Designing a nanobody against a thioredoxin family protein

The target is a thioredoxin family protein from the Terrabacteria group, or possibly one domain of it.

Target sequence: MDVLLLTQNDCGFCTQAKELLARLSGEYGFSVSTLDLNSTGGQALAMCGGVLFPPGIFLDGEPFSYGRPSERKLRREIERRLRSVQGDAHAIP

Starting nanobody: QVQLVESGGGLVQPGRSLRLSCAASGYSVGVGYSAWYRQAPGKQRELVASIVGKDIINYADSVKGRFTISRDNGKNTVYLQMNSLKPEDTAVYYCNVGENGYWGQGTQVTVSS

Here is the predicted structure of the unmutated complex.
């Protein structure tokens, strides 16, 4: 699983999202890449992904969320995707 | 640490094709920004093609319809398929990831009769 964080400087929610994704990356073993929202590619991605304000979080290239990050929502989606890859959705207590 | 390994350049006749490859480590080409730039002798480096996110793609007008950028997420590699090559395409081609981030060392493409 590959995560993109669309971010900018002087952004409190971006700082929170960076720290959250670093922790979750260590826990679940996914990769995280960043892209500056103010770059040409960053603006294009934000427009196509419906990111109205930073940060934007994209999972495997699909828009997931923007603005204030939610650890609970992000954990739930990460675990859902990792279970689908393993093909054993029935083993979870 | 980001590393980029470019390959696929060479000397070809006009009208022929080449495929450039850029294998990346330390940056995900499947979800991030990846691009090919080129620089001919005595000219400024110019954007040739870029891809960001799932499938947001841009081409320079001079290469539209002839060049195709693509990627293989399993190999973390971005490609530039160059068809119908012209002498004007002669340049060093550079891989770029992260837009303002990391650059390859370049691979020479020469299109000559």
């Amino acid at each position: 699983m590959d995560v993109l964080l669309l971010t900018q400087n002087d952004c409190g929610f971006c700082t929170q999202a960076k720290e959250l994704l670093a922790r979750l990356s260590g826990e679940y073993g996914f990769s995280v890449s960043t892209l500056d929202l103010n770059s040409t590619g960053g603006q294009a991605l934000a427009m196509c992904g419906g990111v109205l304000f930073p940060p934007g979080i994209f999972l495997d290239g699909e828009p997931f969320s923007y603005g204030r990050p939610s650890e609970r929502k992000l954990r739930r989606e990460i675990e859902r995707r990792l279970r689908s890859v393993q093909g054993d959705a029935h083993a979870i207590p | 640490q980001v590393q980029l390994v470019e390959s696929g350049g060479g000397l070809v006749q006009p009208g022929r094709s080449l495929r450039l490859s850029c294998a990346a480590s330390g940056y995900s080409v499947g979800v991030g920004y990846s691009a090919w730039y080129r620089q001919a002798p005595g000219k400024q480096r110019e954007l040739v093609a870029s891809i960001v996110g799932k499938d947001i793609i841009n081409y320079a007008d001079s290469v539209k319809g002839r060049f195709t950028i693509s990627r293989d997420n399993g190999k973390n590699t971005v490609y530039l398929q160059m068809n119908s090559l012209k002498p004007e395409d002669t340049a060093v081609y550079y891989c770029n990831v992260g837009e303002n981030g990391y650059w390859g060392q370049g691979t020479q493409v020469t299109v000559s009769s």

The site spans several strands, a helical stretch from Thr40 to Cys48 and nearby loops. It mixes acidic residues (Asp2, Asp60, Glu62), hydroxyl groups (Ser33, Thr34, Ser39) and leucines (Leu4, Leu35, Leu45). The nanobody approaches with its binding loops, CDR1, CDR2 and CDR3. Numbering is sequential along each chain and follows no antibody scheme.

All structures and binding outcomes here are computed, with no affinity measurements behind them. Each step mutates the template, the best design so far, and is compared with it.

1. What does N100G do in CDR3? Prediction: Binding is stronger, and this variant becomes the template. Asn100 only grazes the target's Ser39, and glycine makes no lasting contact, so the contacts do not explain the gain. Glycine may let the loop settle more comfortably beside the binder's Glu99, which hydrogen-bonds to the target.

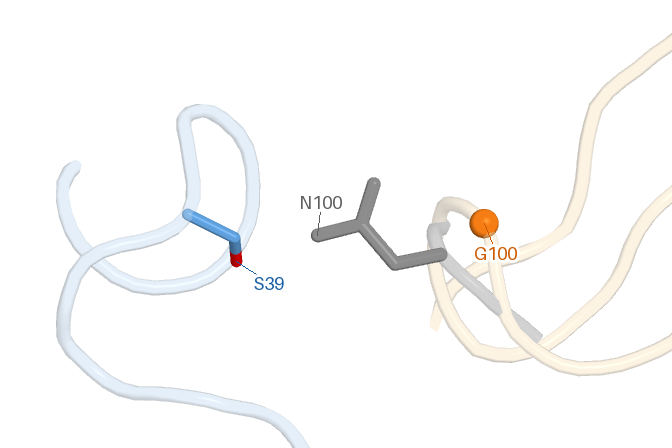
N100G near target Ser39, with the old side chain gray, the new one orange and target residues blue. Only one of the repeated predictions is pictured each time, with dashes for its possible hydrogen bonds; some don't hold up in repeat predictions, and the text doesn't count them.

2. How does V31M fare in CDR1? Prediction: Computed affinity falls sharply, and the template stays. Val31 rests against the target's Asp2, Leu4 and Asp60, whereas the methionine variant has no reliable binding pose. Both side chains are hydrophobic, which suggests that shape matters: a short, branched group may fit where a long one cannot.

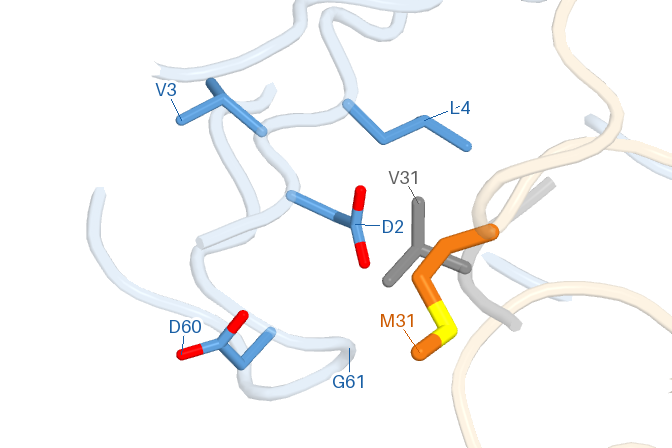
V31M with target Asp2, Val3, Leu4, Asp60 and Gly61.

3. What follows from Y27Q+V31K, both in CDR1? Prediction: The variant binds far more weakly and is set aside. Tyr27 lies against the target's Ser33 and hydrogen-bonds to the Thr34 backbone, but no convincing pose remains after the change. Glutamine lacks the ring, and lysine, although opposite in charge to the target's aspartates, is long like methionine. Either mutation could be responsible.

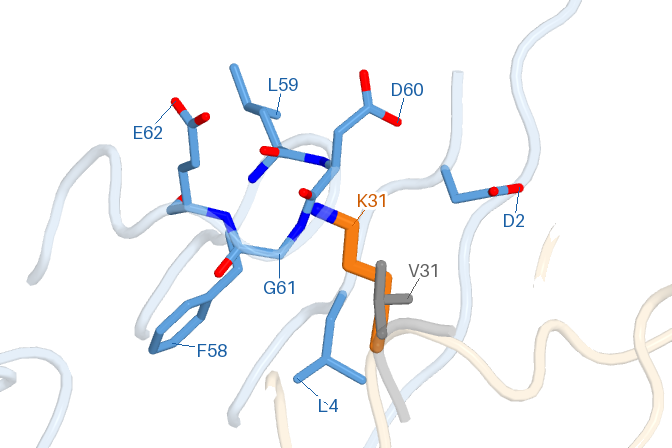
V31K laid onto the template's pose, with target residues including Asp2, Leu4, Asp60 and Glu62.

4. What is the effect of G101K in CDR3? Prediction: The mutation is computed to be strongly unfavorable, so the template is unchanged. Gly101 has no persistent contact with the target, yet the lysine variant cannot be placed with confidence. The contacts offer no explanation.

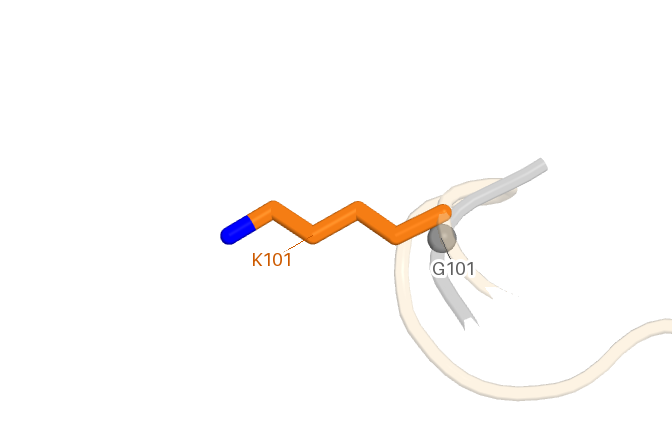
G101K, with no target residue close enough to be drawn.

5. How does G32R+I56P, spanning CDR1 and CDR2, compare? Prediction: Binding is much weaker, and neither mutation is kept. Gly32 brushes the target's Leu4, while Ile56 covers Ala44, Leu45 and Cys48 on the helix. The variant has no dependable pose. Arginine may crowd a hydrophobic spot, and proline may distort CDR2 while covering less of the helix, but their effects cannot be separated.

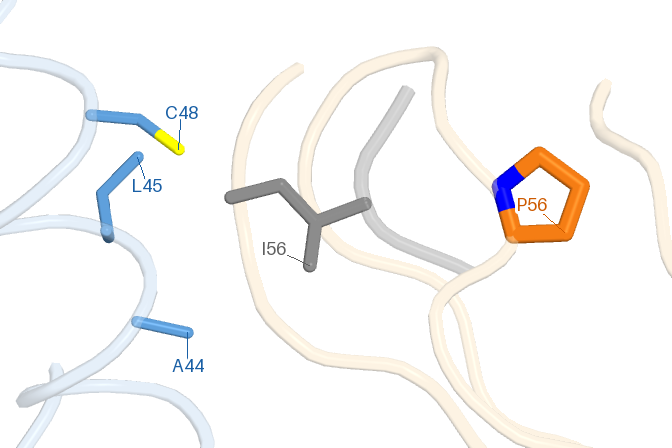
I56P laid onto the template's pose, with target Ala44, Leu45 and Cys48.

6. What happens with G98N+E99D in CDR3? Prediction: Affinity drops steeply, and the template stands. Gly98 scarcely meets the target's Leu35. Glu99, however, sits against Ser39 and Thr40, hydrogen-bonding to Ser39 and to the backbone of Thr40 and Gly41. The variant's pose is uncertain. Aspartate keeps the charge but is one carbon shorter and may not reach these partners, though Asn98 could also contribute.

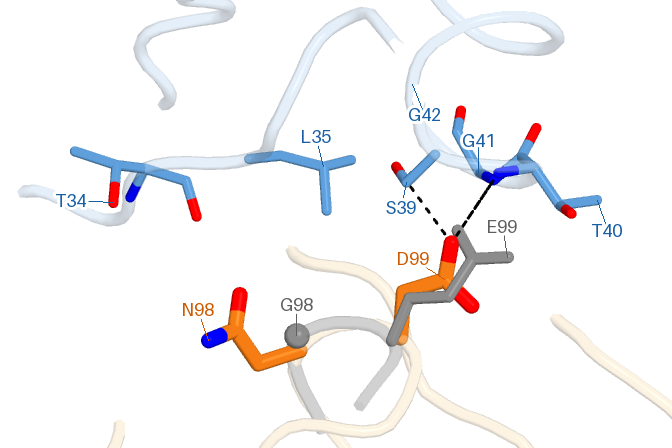
G98N+E99D with target Thr34, Leu35 and Ser39 through Gly42.

7. What does G30S+G101K do across CDR1 and CDR3? Prediction: The pair is predicted to bind more tightly, and both mutations enter the template. Neither glycine has a stable target contact. Now Ser30 hydrogen-bonds to the target's Asp2, and Lys101 to Thr34. This variant differs from that of step 4 only by Ser30, so serine makes the difference when Lys101 is present, plausibly because its hydroxyl suits the carboxylate. Whether lysine adds anything is unresolved.

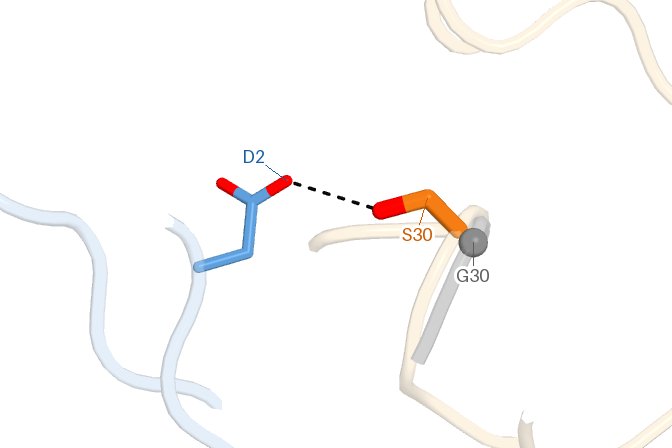
G30S with target Asp2.

8. How does CDR1 respond to S28N? Prediction: Modelled binding weakens greatly, and serine is retained. Ser28 nestles against the target's Asp2, and its backbone hydrogen-bonds to Ser33. No trustworthy pose emerges with asparagine. A backbone bond requires the chains to lie close together, and the larger amide may push them apart.

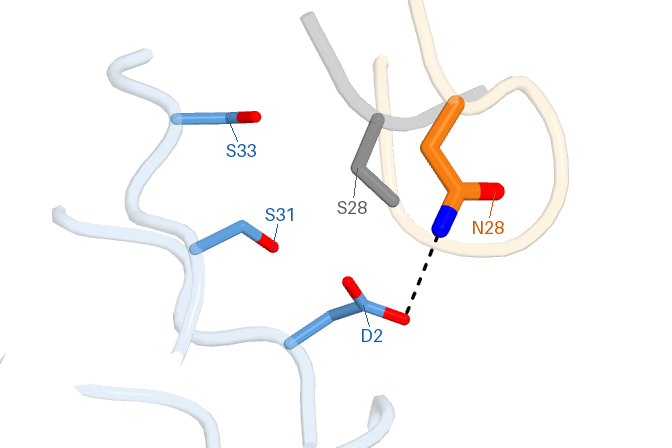
S28N with target Asp2, Ser31 and Ser33.

9. What comes of G98R in CDR3? Prediction: The change is highly unfavorable and is not carried forward. Gly98 makes only glancing contact with the target's Thr34 and Leu35, and the arginine variant finds no clear pose. A long, positively charged side chain may be hard to accommodate so close to the target's strand.

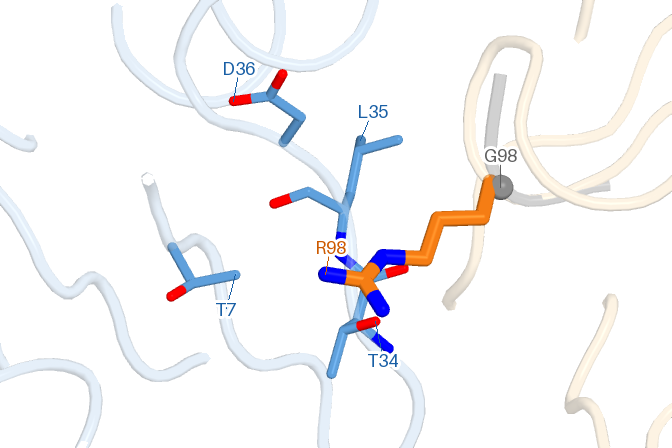
G98R laid onto the template's pose, with target Thr7, Thr34, Leu35 and Asp36.

10. Where does S30T+G32I in CDR1 lead? Prediction: Expected affinity is far lower, leaving the template in place. Ser30 hydrogen-bonds to the target's Asp2 and Gly32 skims Leu4, but the variant has no reliable placement. Threonine keeps the hydroxyl while adding a methyl group, and isoleucine adds considerable bulk. Together with step 5, this hints at little room at position 32, although neither step tests it alone.

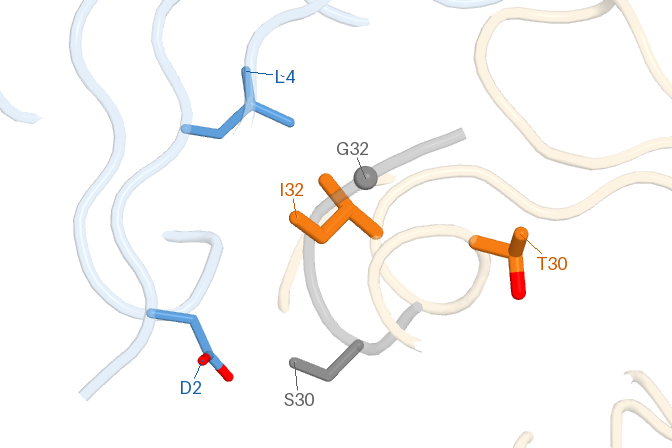
S30T+G32I with target Asp2 and Leu4.

11. What does V52Y do in CDR2? Prediction: The variant binds much more weakly, so valine stays. Val52 lightly touches the target's Leu35, Gly41 and Leu45. A larger side chain could in principle fill out such loose contacts, but tyrosine yields no convincing pose. Its rigid ring probably exceeds the available space.

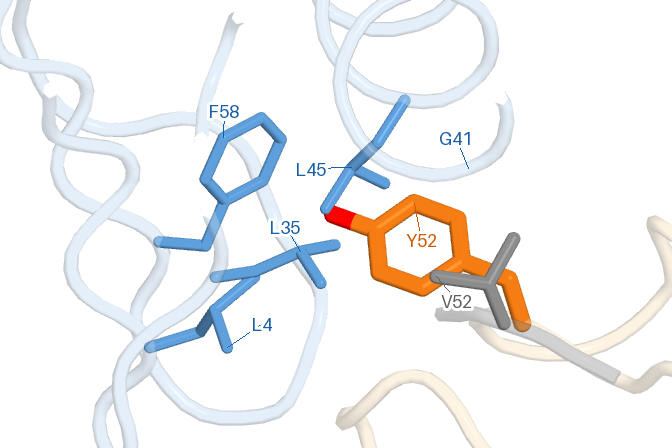
V52Y laid onto the template's pose, with target Leu4, Leu35, Gly41, Leu45 and Phe58.

12. How does S28A+I56L, in CDR1 and CDR2, fare? Prediction: Affinity falls, and the template is kept. The nanobody adopts a different pose. Position 28 leaves the target's Asp2 and Ser33; alanine instead meets Leu4, Leu45, Phe58 and Gly61, forming a backbone-to-backbone hydrogen bond with Gly61. Leu56 has no lasting contact, whereas Ile56 covers the helix. Losing serine's hydroxyl or moving isoleucine's branch could each unsettle the original arrangement.

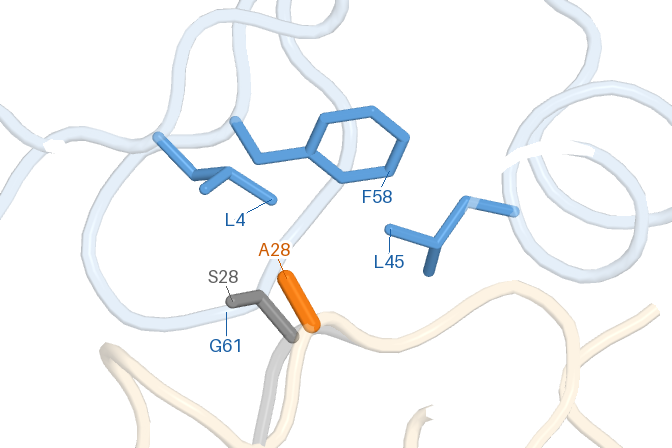
S28A with the template laid onto the new pose, showing target Leu4, Leu45, Phe58 and Gly61.

13. What is the result of I56N in CDR2? Prediction: Computed binding is far weaker, and the mutation is dropped. Ile56 lies on the target's Ala44, Leu45 and Cys48, while the asparagine variant has no well-defined pose. A polar amide is probably a poor partner for this nonpolar patch. The proline and leucine variants suggest that shape also matters, though both carry another mutation.

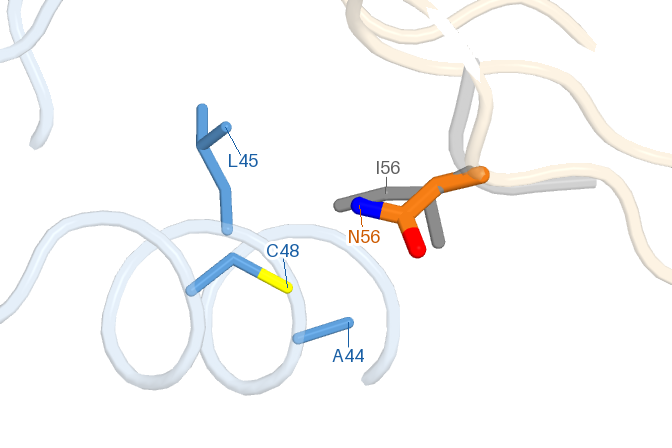
I56N laid onto the template's pose, with target Ala44, Leu45 and Cys48.

14. What happens with Y33T in CDR1? Prediction: Affinity declines sharply, so the template keeps its tyrosine. Tyr33 presses against the target's Leu35 and Gly41. With threonine, the nanobody shifts to another pose and position 33 has no consistent contact. Glycine leaves a flat surface that suits an aromatic ring, and threonine is probably too short to cover it.

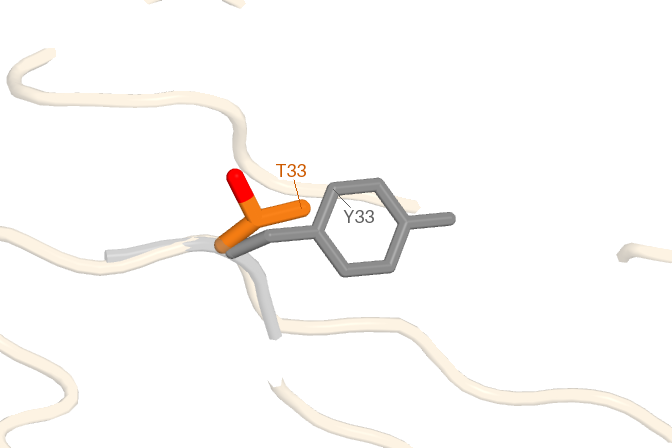
Y33T with the template laid onto the new pose and no target residue close enough to be drawn.

15. What does G98D do in CDR3? Prediction: Affinity rises, and this variant becomes the template. Gly98 only brushes the target's Thr34 and Leu35, whereas Asp98 hydrogen-bonds to Thr34. A short acceptor seems to suit this spot better than the long arginine of step 9. The similarly sized asparagine in step 6 comes with E99D, so that result says little about position 98.

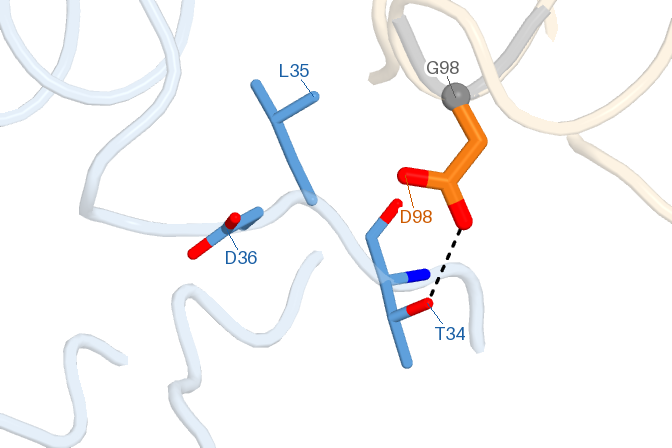
G98D with target Thr34, Leu35 and Asp36.

16. How does Y27M fare in CDR1? Prediction: The mutation is computed to be very unfavorable and is not kept. Tyr27 lies against the target's Ser33 and hydrogen-bonds to the Thr34 backbone, while methionine merely grazes Ser33. Elsewhere, the binder's Ser28 gains a hydrogen bond to Asp2, and Glu99 gains contact with Leu35. However, Tyr33 loses contact with Gly41, Asp98 its bond to Thr34, and Glu99 its bond to the Thr40 backbone. Tyr27 therefore appears to help position both CDR1 and CDR3.

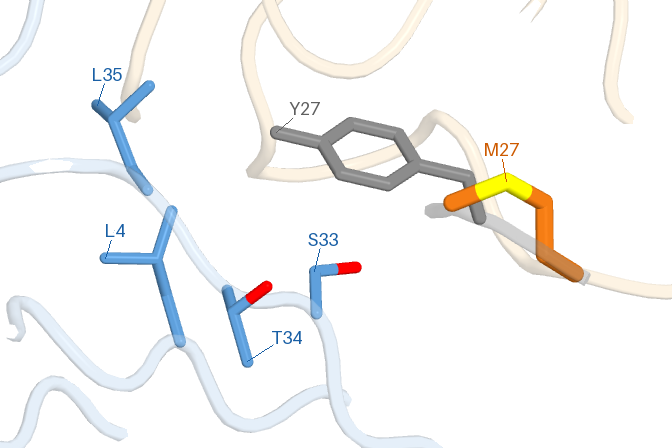
Y27M with target Leu4, Ser33, Thr34 and Leu35.

The best design is the template from step 15, carrying G30S+G98D+N100G+G101K. It is predicted to bind far more tightly than the starting nanobody, and its interface is modelled with confidence.

Final nanobody: QVQLVESGGGLVQPGRSLRLSCAASGYSVSVGYSAWYRQAPGKQRELVASIVGKDIINYADSVKGRFTISRDNGKNTVYLQMNSLKPEDTAVYYCNVDEGKYWGQGTQVTVSS

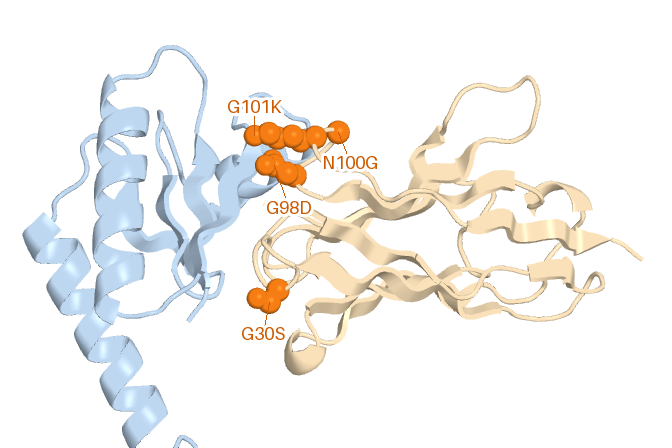
The final complex, with the target pale blue, the binder pale orange and side chains that differ from the start as orange spheres.

Along the target's strands, the predictions favor tyrosine at binder position 27 for Ser33 and the Thr34 backbone, small serines at 28 and 30 beside Asp2, compact Val31 against Leu4, and Asp98 bonding to Thr34. Around the helix, they favor aromatic Tyr33 over Leu35 and Gly41, small hydrophobic Val52 against Leu45, and Ile56 on Ala44, Leu45 and Cys48. The binder's Glu99 reaches Ser39 and the backbone of Thr40 and Gly41, with glycine preferred beside it at 100. Its Lys54 forms a salt bridge with the target's Glu62, but is never varied. Lys101 is retained, yet its bond to Thr34 is not among the final contacts and its value is uncertain.

The predictions disfavor longer or bulkier side chains at binder positions 28, 31 and 52, arginine at 98, a polar amide at 56, and loss of either tyrosine at 27 or 33. Enlarging Gly32 or shortening Glu99 also looks risky, on evidence from paired mutations only. Overall, they favor keeping the close-fitting contacts and adding short hydrogen-bonding side chains where a target partner is within reach.